# Changing a minibinder for a Xanthomonadaceae zinc finger-like domain-containing protein

The target is a zinc finger-like domain-containing protein from Xanthomonadaceae.

Target sequence: LRRAEERLDKLKAHLWPQATLEMLPVLVAAVVDELSQPRDCPTCHGRGAVRAGALVKVCAACGGSGMLPVSDRRRAAAIGRDEASYRRVWCGVYEWLLNKMRSAERQAARELQEALQREAA

Starting minibinder: MGEELARFFPALLAVVDEIVDELAERFGGSRASRRAVRLTKAAVRDTLRDRKREYERRLRDERRRR

Modelled complex:
């Protein structure tokens, strides 16, 4: 099972566009731009919930995330491709980069929080 | 917003190195990889700078409305 998963990962990476390395600055810039933009849901203003009288309910517009999703059209425009090309060719690489950058951001935030706690000790 | 992401700038640059290392065996030699690192780090710097300028512009506009 593990060998099959490793082979599948290699096949997916082999299918990435040949121009991936040349496009990397554009791809990473688009990913960083996406991470840096506020995408607060206009219904709940980033809270993920709305007040319904005395009750607090999950925001239906965003499903509780507090954020608007970024569309394939917007991502395609950010890398200078049409939406169909993005969906067919670039979305896998884009999402892989997004995960890498998001994970680095989360790890750096944890390290900063831990450092501030150590100073308070 | 843009200031918080800029605080993590060194971590973002380190990830660029990791990304290029993971791609290097598939797509290019060491010269292409070094060029990709340099250009990608510059693009990250430019993107974060542009977001900081936009944030500062919004802040000035909000102050004028008062």

Every structure and binding outcome here comes from computation, not measurement.

## Round 1: Position 36

The binder's Ala36, on its second helix, rests against the target's Leu21. Can arginine in place of Ala36 out-bind the starting design in the model?

Yes, it can, and this becomes the best design so far. Arg36 forms a salt bridge with the target's Glu22, a charge pairing alanine cannot offer and the likely source of the gain. Nearby, the binder's Thr40 trades some packing for a hydrogen bond to the backbone of the target's Leu21.

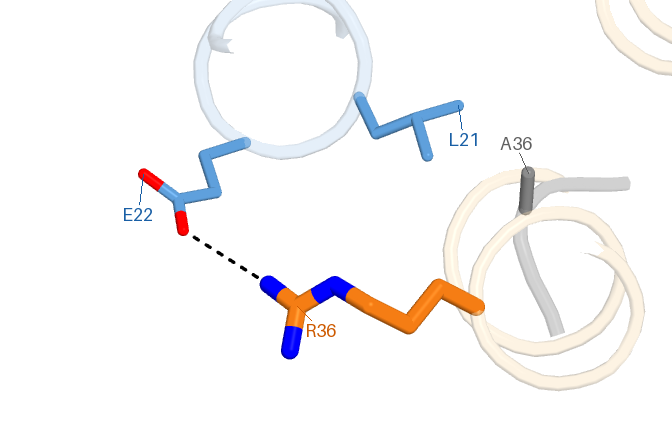
Arginine in place of Ala36 near the target's Leu21 and Glu22, with the old side chain gray, the new one orange and target residues blue. Only one of the repeated predictions is pictured each time, with dashes for its possible hydrogen bonds; the description keeps to bonds found in a majority of the models.

## Round 2: Positions 4, 12 and 51

The binder's Glu4 has no steady partner, Leu12 touches the target's Met101, and Arg51 meets the target's Val32 and pairs with its Asp33. What does phenylalanine in place of all three do to the predicted strength of the complex?

It weakens it. Phe4 finds no partner and Phe12 adds the target's Val32 and Glu105, while Phe51 keeps its neighbors but cannot form the salt bridge. That loss may matter, though the changes cannot be judged separately.

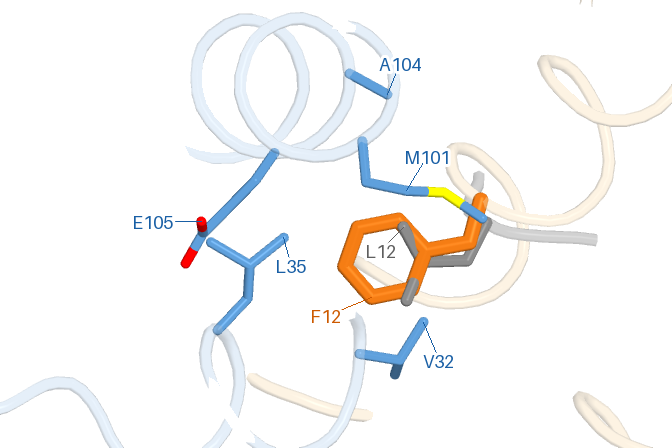
Phenylalanine in place of Leu12, with the target's Val32, Met101 and Glu105.

## Round 3: Position 12

Leu12, on the binder's first helix, lies against the target's Met101. Does glycine in place of Leu12 hurt or help predicted binding?

It hurts badly. Gly12 hardly reaches Met101, and the binder's Phe8 shifts toward that residue, leaving the target's Ala108 and Ala109. Glycine probably both leaves a hydrophobic gap and destabilizes the helix.

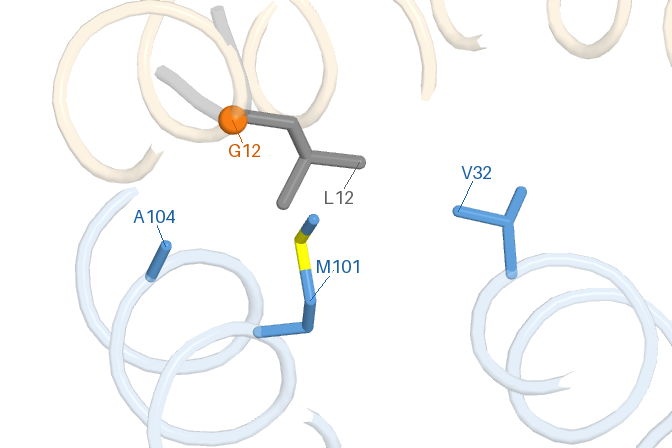
Glycine in place of Leu12, with the target's Val32, Met101 and Ala104.

## Round 4: Position 36

The binder's Arg36 pairs with the target's Glu22. In the model, does tyrosine in place of Arg36 tighten or loosen the complex?

It loosens it. Tyr36 leans on the target's Leu21, but the salt bridge disappears, as does the hydrogen bond from the binder's Thr40. An uncharged ring seems a poor substitute beside an acidic residue.

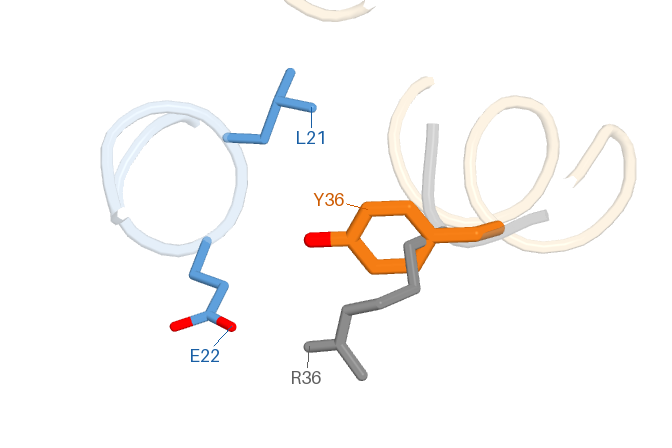
Tyrosine in place of Arg36, with the target's Leu21 and Glu22.

## Round 5: Position 27

Phe27 ends the binder's first helix, touching the target's Trp16, Pro17, Gln18, Thr20 and Leu21. With tryptophan in place of Phe27, does the binder gain or lose predicted affinity?

It loses a great deal. The model cannot place this variant with confidence, so its contacts offer no explanation. The double ring may simply be too large here.

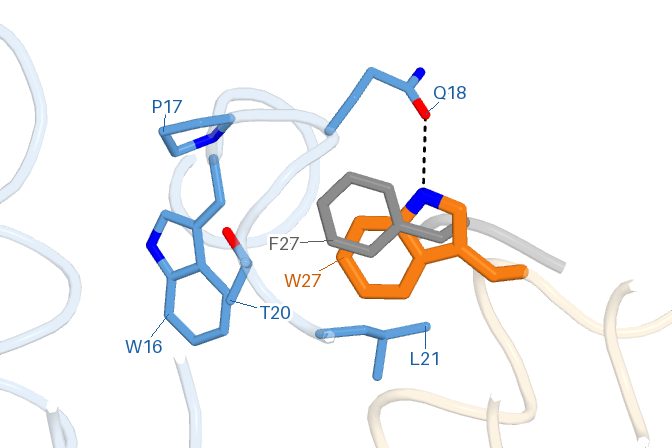
Tryptophan in place of Phe27, with the target's Trp16, Gln18 and Leu21.

## Round 6: Position 40

The binder's Thr40 touches the target's Leu24 and hydrogen-bonds to the backbone of its Leu21. Is it true that leucine in place of Thr40 is predicted to bind more poorly than the best design so far?

Yes, it is. Leu40 contacts the target's Leu21, Leu24 and Pro25 but cannot make the hydrogen bond. Its bulk may also be awkward, since the binder's neighboring Val37 loses touch with Leu21.

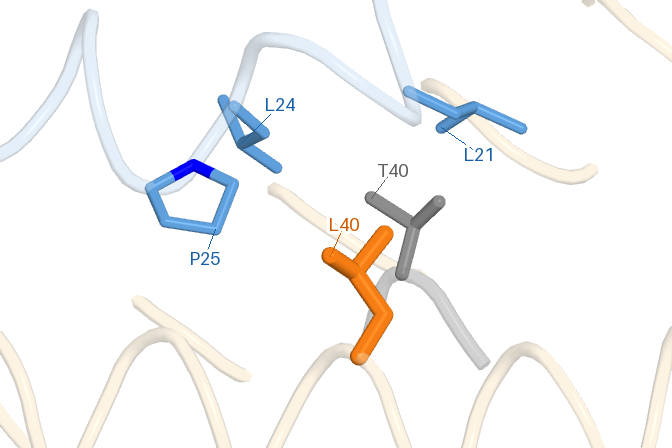
Leucine in place of Thr40, with the target's Leu21, Leu24 and Pro25.

## Round 7: Position 9

The binder's Phe9 sits against the target's Val32. Can tryptophan in place of Phe9 beat the best design so far?

No, the prediction is a tie, and phenylalanine stays. Trp9 touches the same valine, so the larger ring apparently finds nothing more to cover.

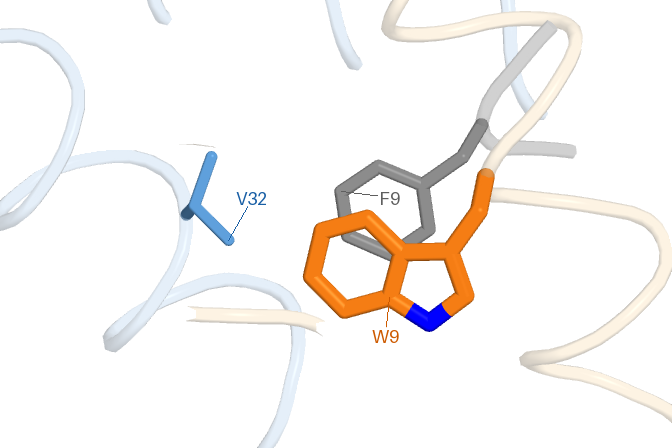
Tryptophan in place of Phe9, with the target's Val32.

## Round 8: Position 27

The binder's Phe27 lies along the target's stretch from Trp16 to Leu21. What does leucine in place of Phe27 do to the modelled strength of the complex?

It strengthens it, and the change is kept. Leu27 gives up the target's Pro17 but still meets its Trp16, Thr20 and Leu21, and a backbone hydrogen bond to its Gln18 appears. The binder's Glu22 also gains a salt bridge with the target's Lys100. The smaller side chain probably lets the helix settle more snugly.

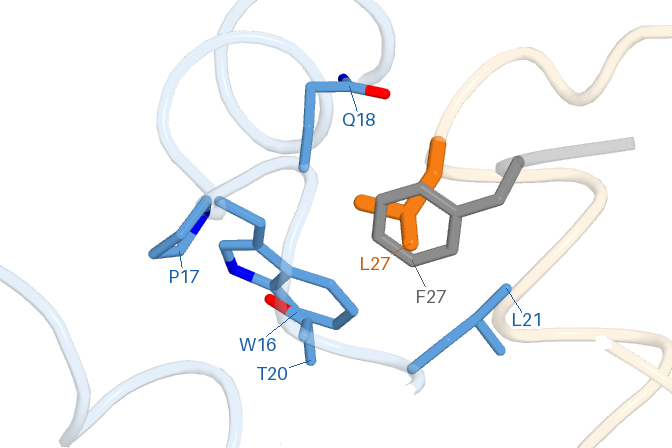
Leucine in place of Phe27, with the target's Trp16, Gln18, Thr20 and Leu21.

## Round 9: Positions 3, 40 and 51

The binder's Glu3 has no lasting contact, Thr40 meets the target's Leu21 and Leu24, and Arg51 meets its Val32 and Asp33. Do proline in place of Glu3, alanine in place of Thr40 and lysine in place of Arg51 together hurt or help predicted binding?

They help, and all three are carried forward. Pro3 stays clear of the target, and Ala40 touches only Leu21, without threonine's hydrogen bond. Lys51 preserves the salt bridge to Asp33 and adds the target's Ala29. No single change can take the credit, but the hydrogen bond at position 40 appears dispensable.

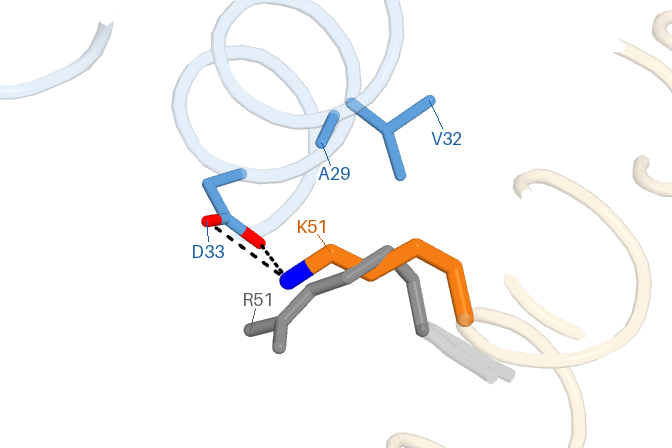
Lysine in place of Arg51, with the target's Ala29, Val32 and Asp33.

## Round 10: Positions 19, 23 and 26

The binder's Ile19 touches the target's Trp96, Leu97 and Lys100. Its Leu23 nestles among the target's Trp16, Thr20, Leu21, Leu24 and Trp96, and its Arg26 rests on Trp16. Do leucine in place of Ile19, phenylalanine in place of Leu23 and tyrosine in place of Arg26 tighten or loosen the modelled complex?

They loosen it sharply. Leu19 picks up Trp16 but loses Leu97 and Lys100, Phe23 loses Leu24 and Trp96, and Tyr26 turns to the target's His14. Together, the new shapes seem to fit this hydrophobic patch poorly.

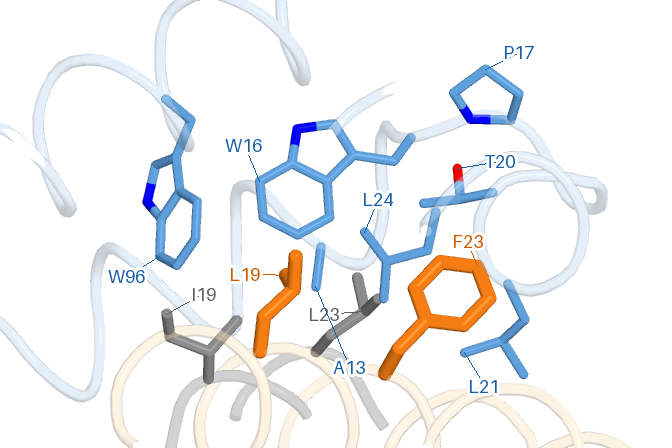
Phenylalanine in place of Leu23 and leucine in place of Ile19, with the target's Trp16, Leu24 and Trp96.

## Round 11: Position 12

The binder's Leu12 contacts the target's Met101. With tyrosine in place of Leu12, is affinity expected to rise or fall?

Neither, and leucine stays. Tyr12 keeps Met101, reaches the target's Val32 and hydrogen-bonds to its Glu105. Set beside the glycine result, this suggests that the site needs filling but does not reward extra size.

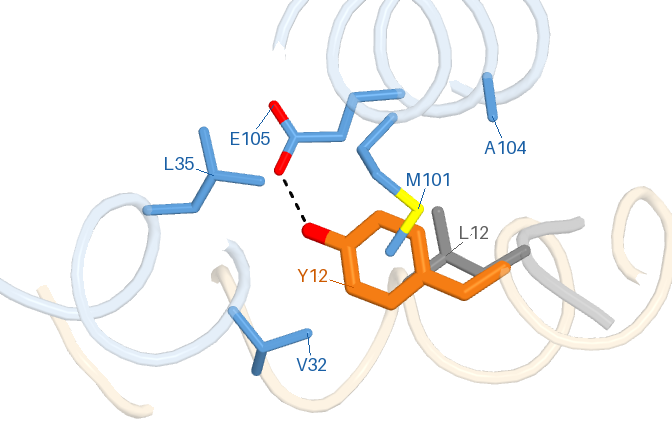
Tyrosine in place of Leu12, with the target's Val32, Met101 and Glu105.

## Round 12: Position 5

The binder's Leu5 touches the target's Leu35 and Ser36. Is it true that tyrosine in place of Leu5 weakens predicted binding?

No, it is comparable, and the change is not kept. Tyr5 adds the target's Val32 and a hydrogen bond to its Glu105, while the binder's Lys51 loses Val32. The new bond may do little more than replace bonds to water.

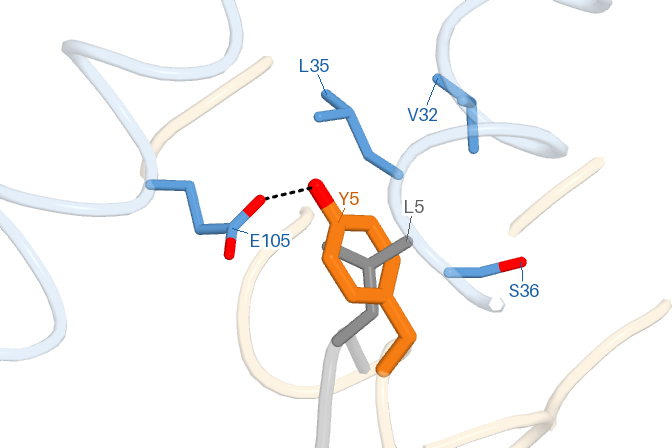
Tyrosine in place of Leu5, with the target's Val32, Leu35, Ser36 and Glu105.

## Round 13: Positions 19, 20 and 51

The binder's Ile19 meets the target's Trp96, Leu97 and Lys100, Val20 grazes its Leu21 and Leu24, and Lys51 pairs with its Asp33. Can tryptophan in place of Ile19, aspartate in place of Val20 and histidine in place of Lys51 out-bind the best design so far?

No, the prediction falls far short. Trp19 reaches the target's Val28 and Met101 but loses Lys100, Asp20 finds no partner, and His51 offers Asp33 only a hydrogen bond. Crowding, a charge near leucines and the lost salt bridge could each contribute.

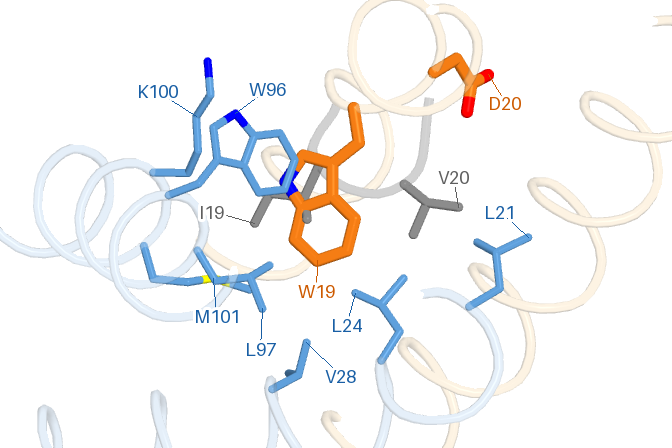
Tryptophan in place of Ile19 and aspartate in place of Val20, with the target's Leu21, Leu24 and Trp96.

## Round 14: Position 22

The binder's Glu22 lies against the target's Trp96, hydrogen-bonds to it and forms a salt bridge with its Lys100. What does leucine in place of Glu22 do to the computed strength of the complex?

It weakens it greatly. Leu22 still touches Trp96 but makes neither polar interaction, and the binder's Leu23 slips off the target's Leu24 and Trp96. The acidic group probably helps hold this part of the helix in place.

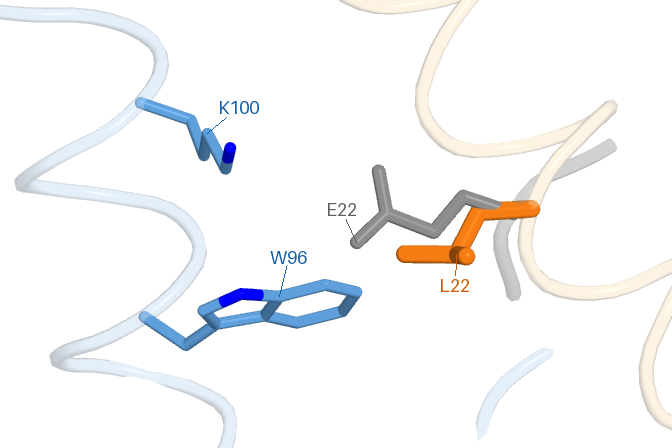
Leucine in place of Glu22, with the target's Trp96 and Lys100.

## Round 15: Position 36

The binder's Arg36 now pairs with the target's Glu22, touches its Leu21 and hydrogen-bonds to the backbone of its Gln18. Does alanine in place of Arg36 hurt or help in the model?

It hurts. Ala36 makes no steady contact, and the binder's Leu27 loses Leu21 too. Arginine's reach and charge appear to matter in this newer design as well.

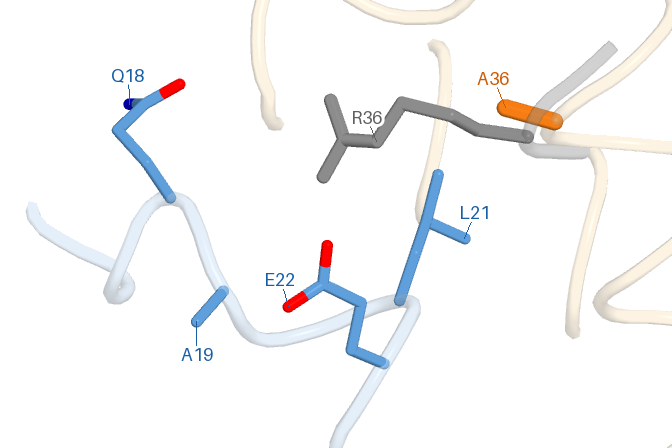
Alanine in place of Arg36, with the target's Gln18, Leu21 and Glu22.

## Round 16: Position 22

The binder's Glu22 links the target's Trp96 and Lys100. Does valine in place of Glu22 tighten or loosen the predicted complex?

It loosens it severely. Val22 loses both partners and only brushes the target's Asp9, Lys10 and Ala13. Two different hydrophobic replacements have now fared badly, which points to the missing acidic group.

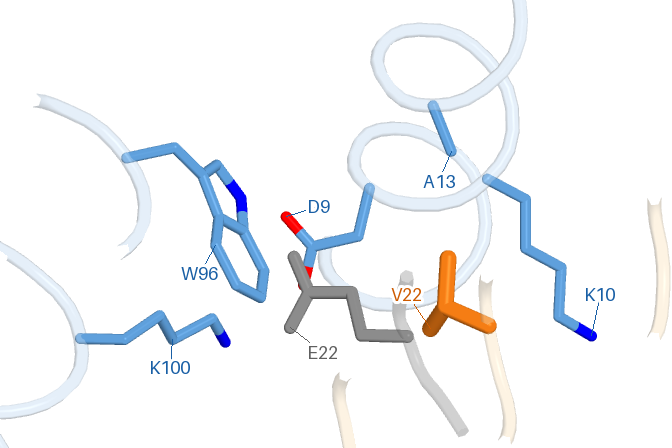
Valine in place of Glu22, with the target's Asp9, Lys10, Ala13, Trp96 and Lys100.

## Round 17: Position 23

The binder's Leu23 is surrounded by the target's Trp16, Thr20, Leu21, Leu24 and Trp96. With isoleucine in place of Leu23, does the binder gain or lose predicted affinity?

Neither, so leucine stays. Ile23 keeps the same neighbors, presumably because it matches leucine in size and hydrophobicity. The binder's Glu22 loses its hydrogen bond to Trp96, hinting that its salt bridge matters more.

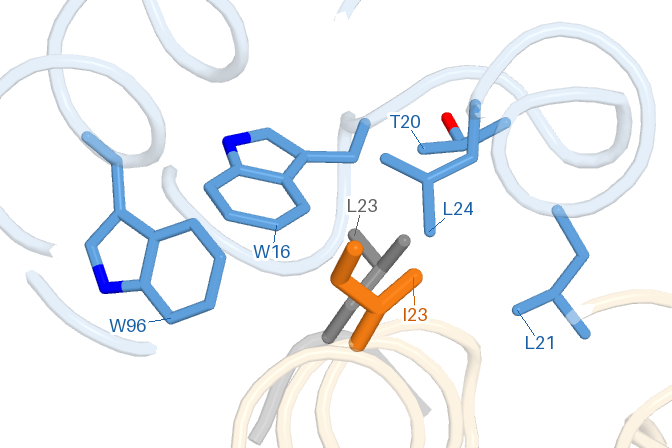
Isoleucine in place of Leu23, with the target's Trp16, Leu21, Leu24 and Trp96.

## Round 18: Position 27

The binder's Leu27 touches the target's Trp16, Gln18 and Leu21, with a backbone hydrogen bond to Gln18. Is it true that phenylalanine in place of Leu27 is expected to bind more poorly?

Yes, by a wide margin. Phe27 meets only the target's Thr20 and Leu21, and the hydrogen bond is gone. As in the earlier comparisons, this site seems to suit leucine better than a bulky ring.

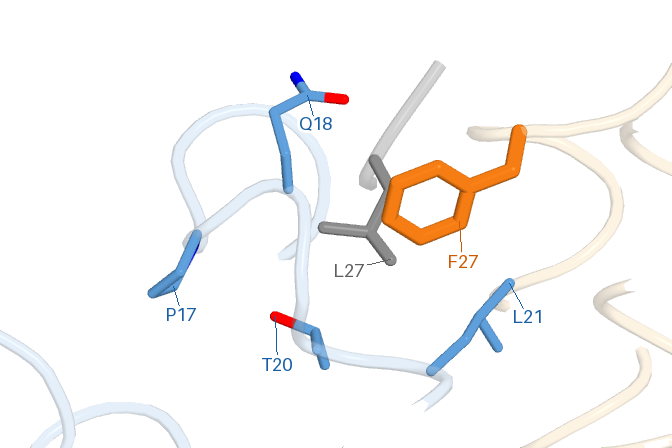
Phenylalanine in place of Leu27, with the target's Pro17, Gln18, Thr20 and Leu21.

## What the target wants

The best design overall comes from round 9. It carries Pro3, Leu27, Arg36, Ala40 and Lys51, and is predicted to bind far better than the start, with a confidently modelled interface.

Final sequence: MGPELARFFPALLAVVDEIVDELAERLGGSRASRRRVRLAKAAVRDTLRDKKREYERRLRDERRRR

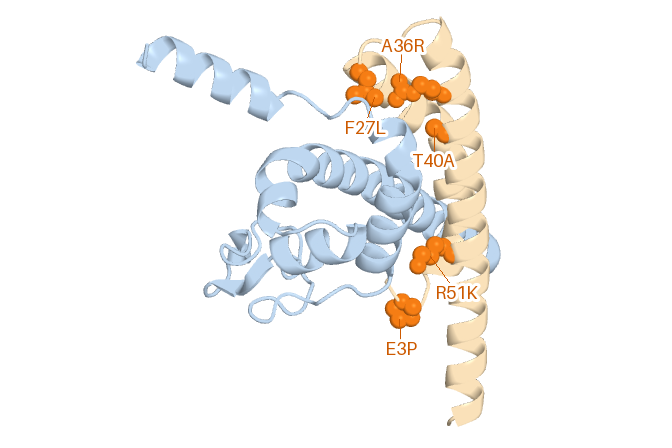
The final complex, with the target pale blue, the binder pale orange and side chains that differ from the start as orange spheres.

The predictions favor a hydrophobic face on the binder's first helix. Position 12 needs a substantial side chain against the target's Met101, isoleucine serves at 19, and leucine or isoleucine fits at 23 between the target's Trp16 and Trp96. Leucine is preferred at 27. Larger aromatics at 5, 9 and 12 bring no predicted gain.

Around that face, the predictions favor complementary charges: glutamate at binder position 22 for the target's Lys100, and arginine at 36 for the target's Glu22. A positive residue at 51 for the target's Asp33 and a small one at 40 also look suitable, though that evidence comes largely from combined changes.

The choices to avoid, according to the model, are glycine at 12, hydrophobic replacements at 22, aromatic rings at 27, tyrosine or alanine at 36, and leucine at 40.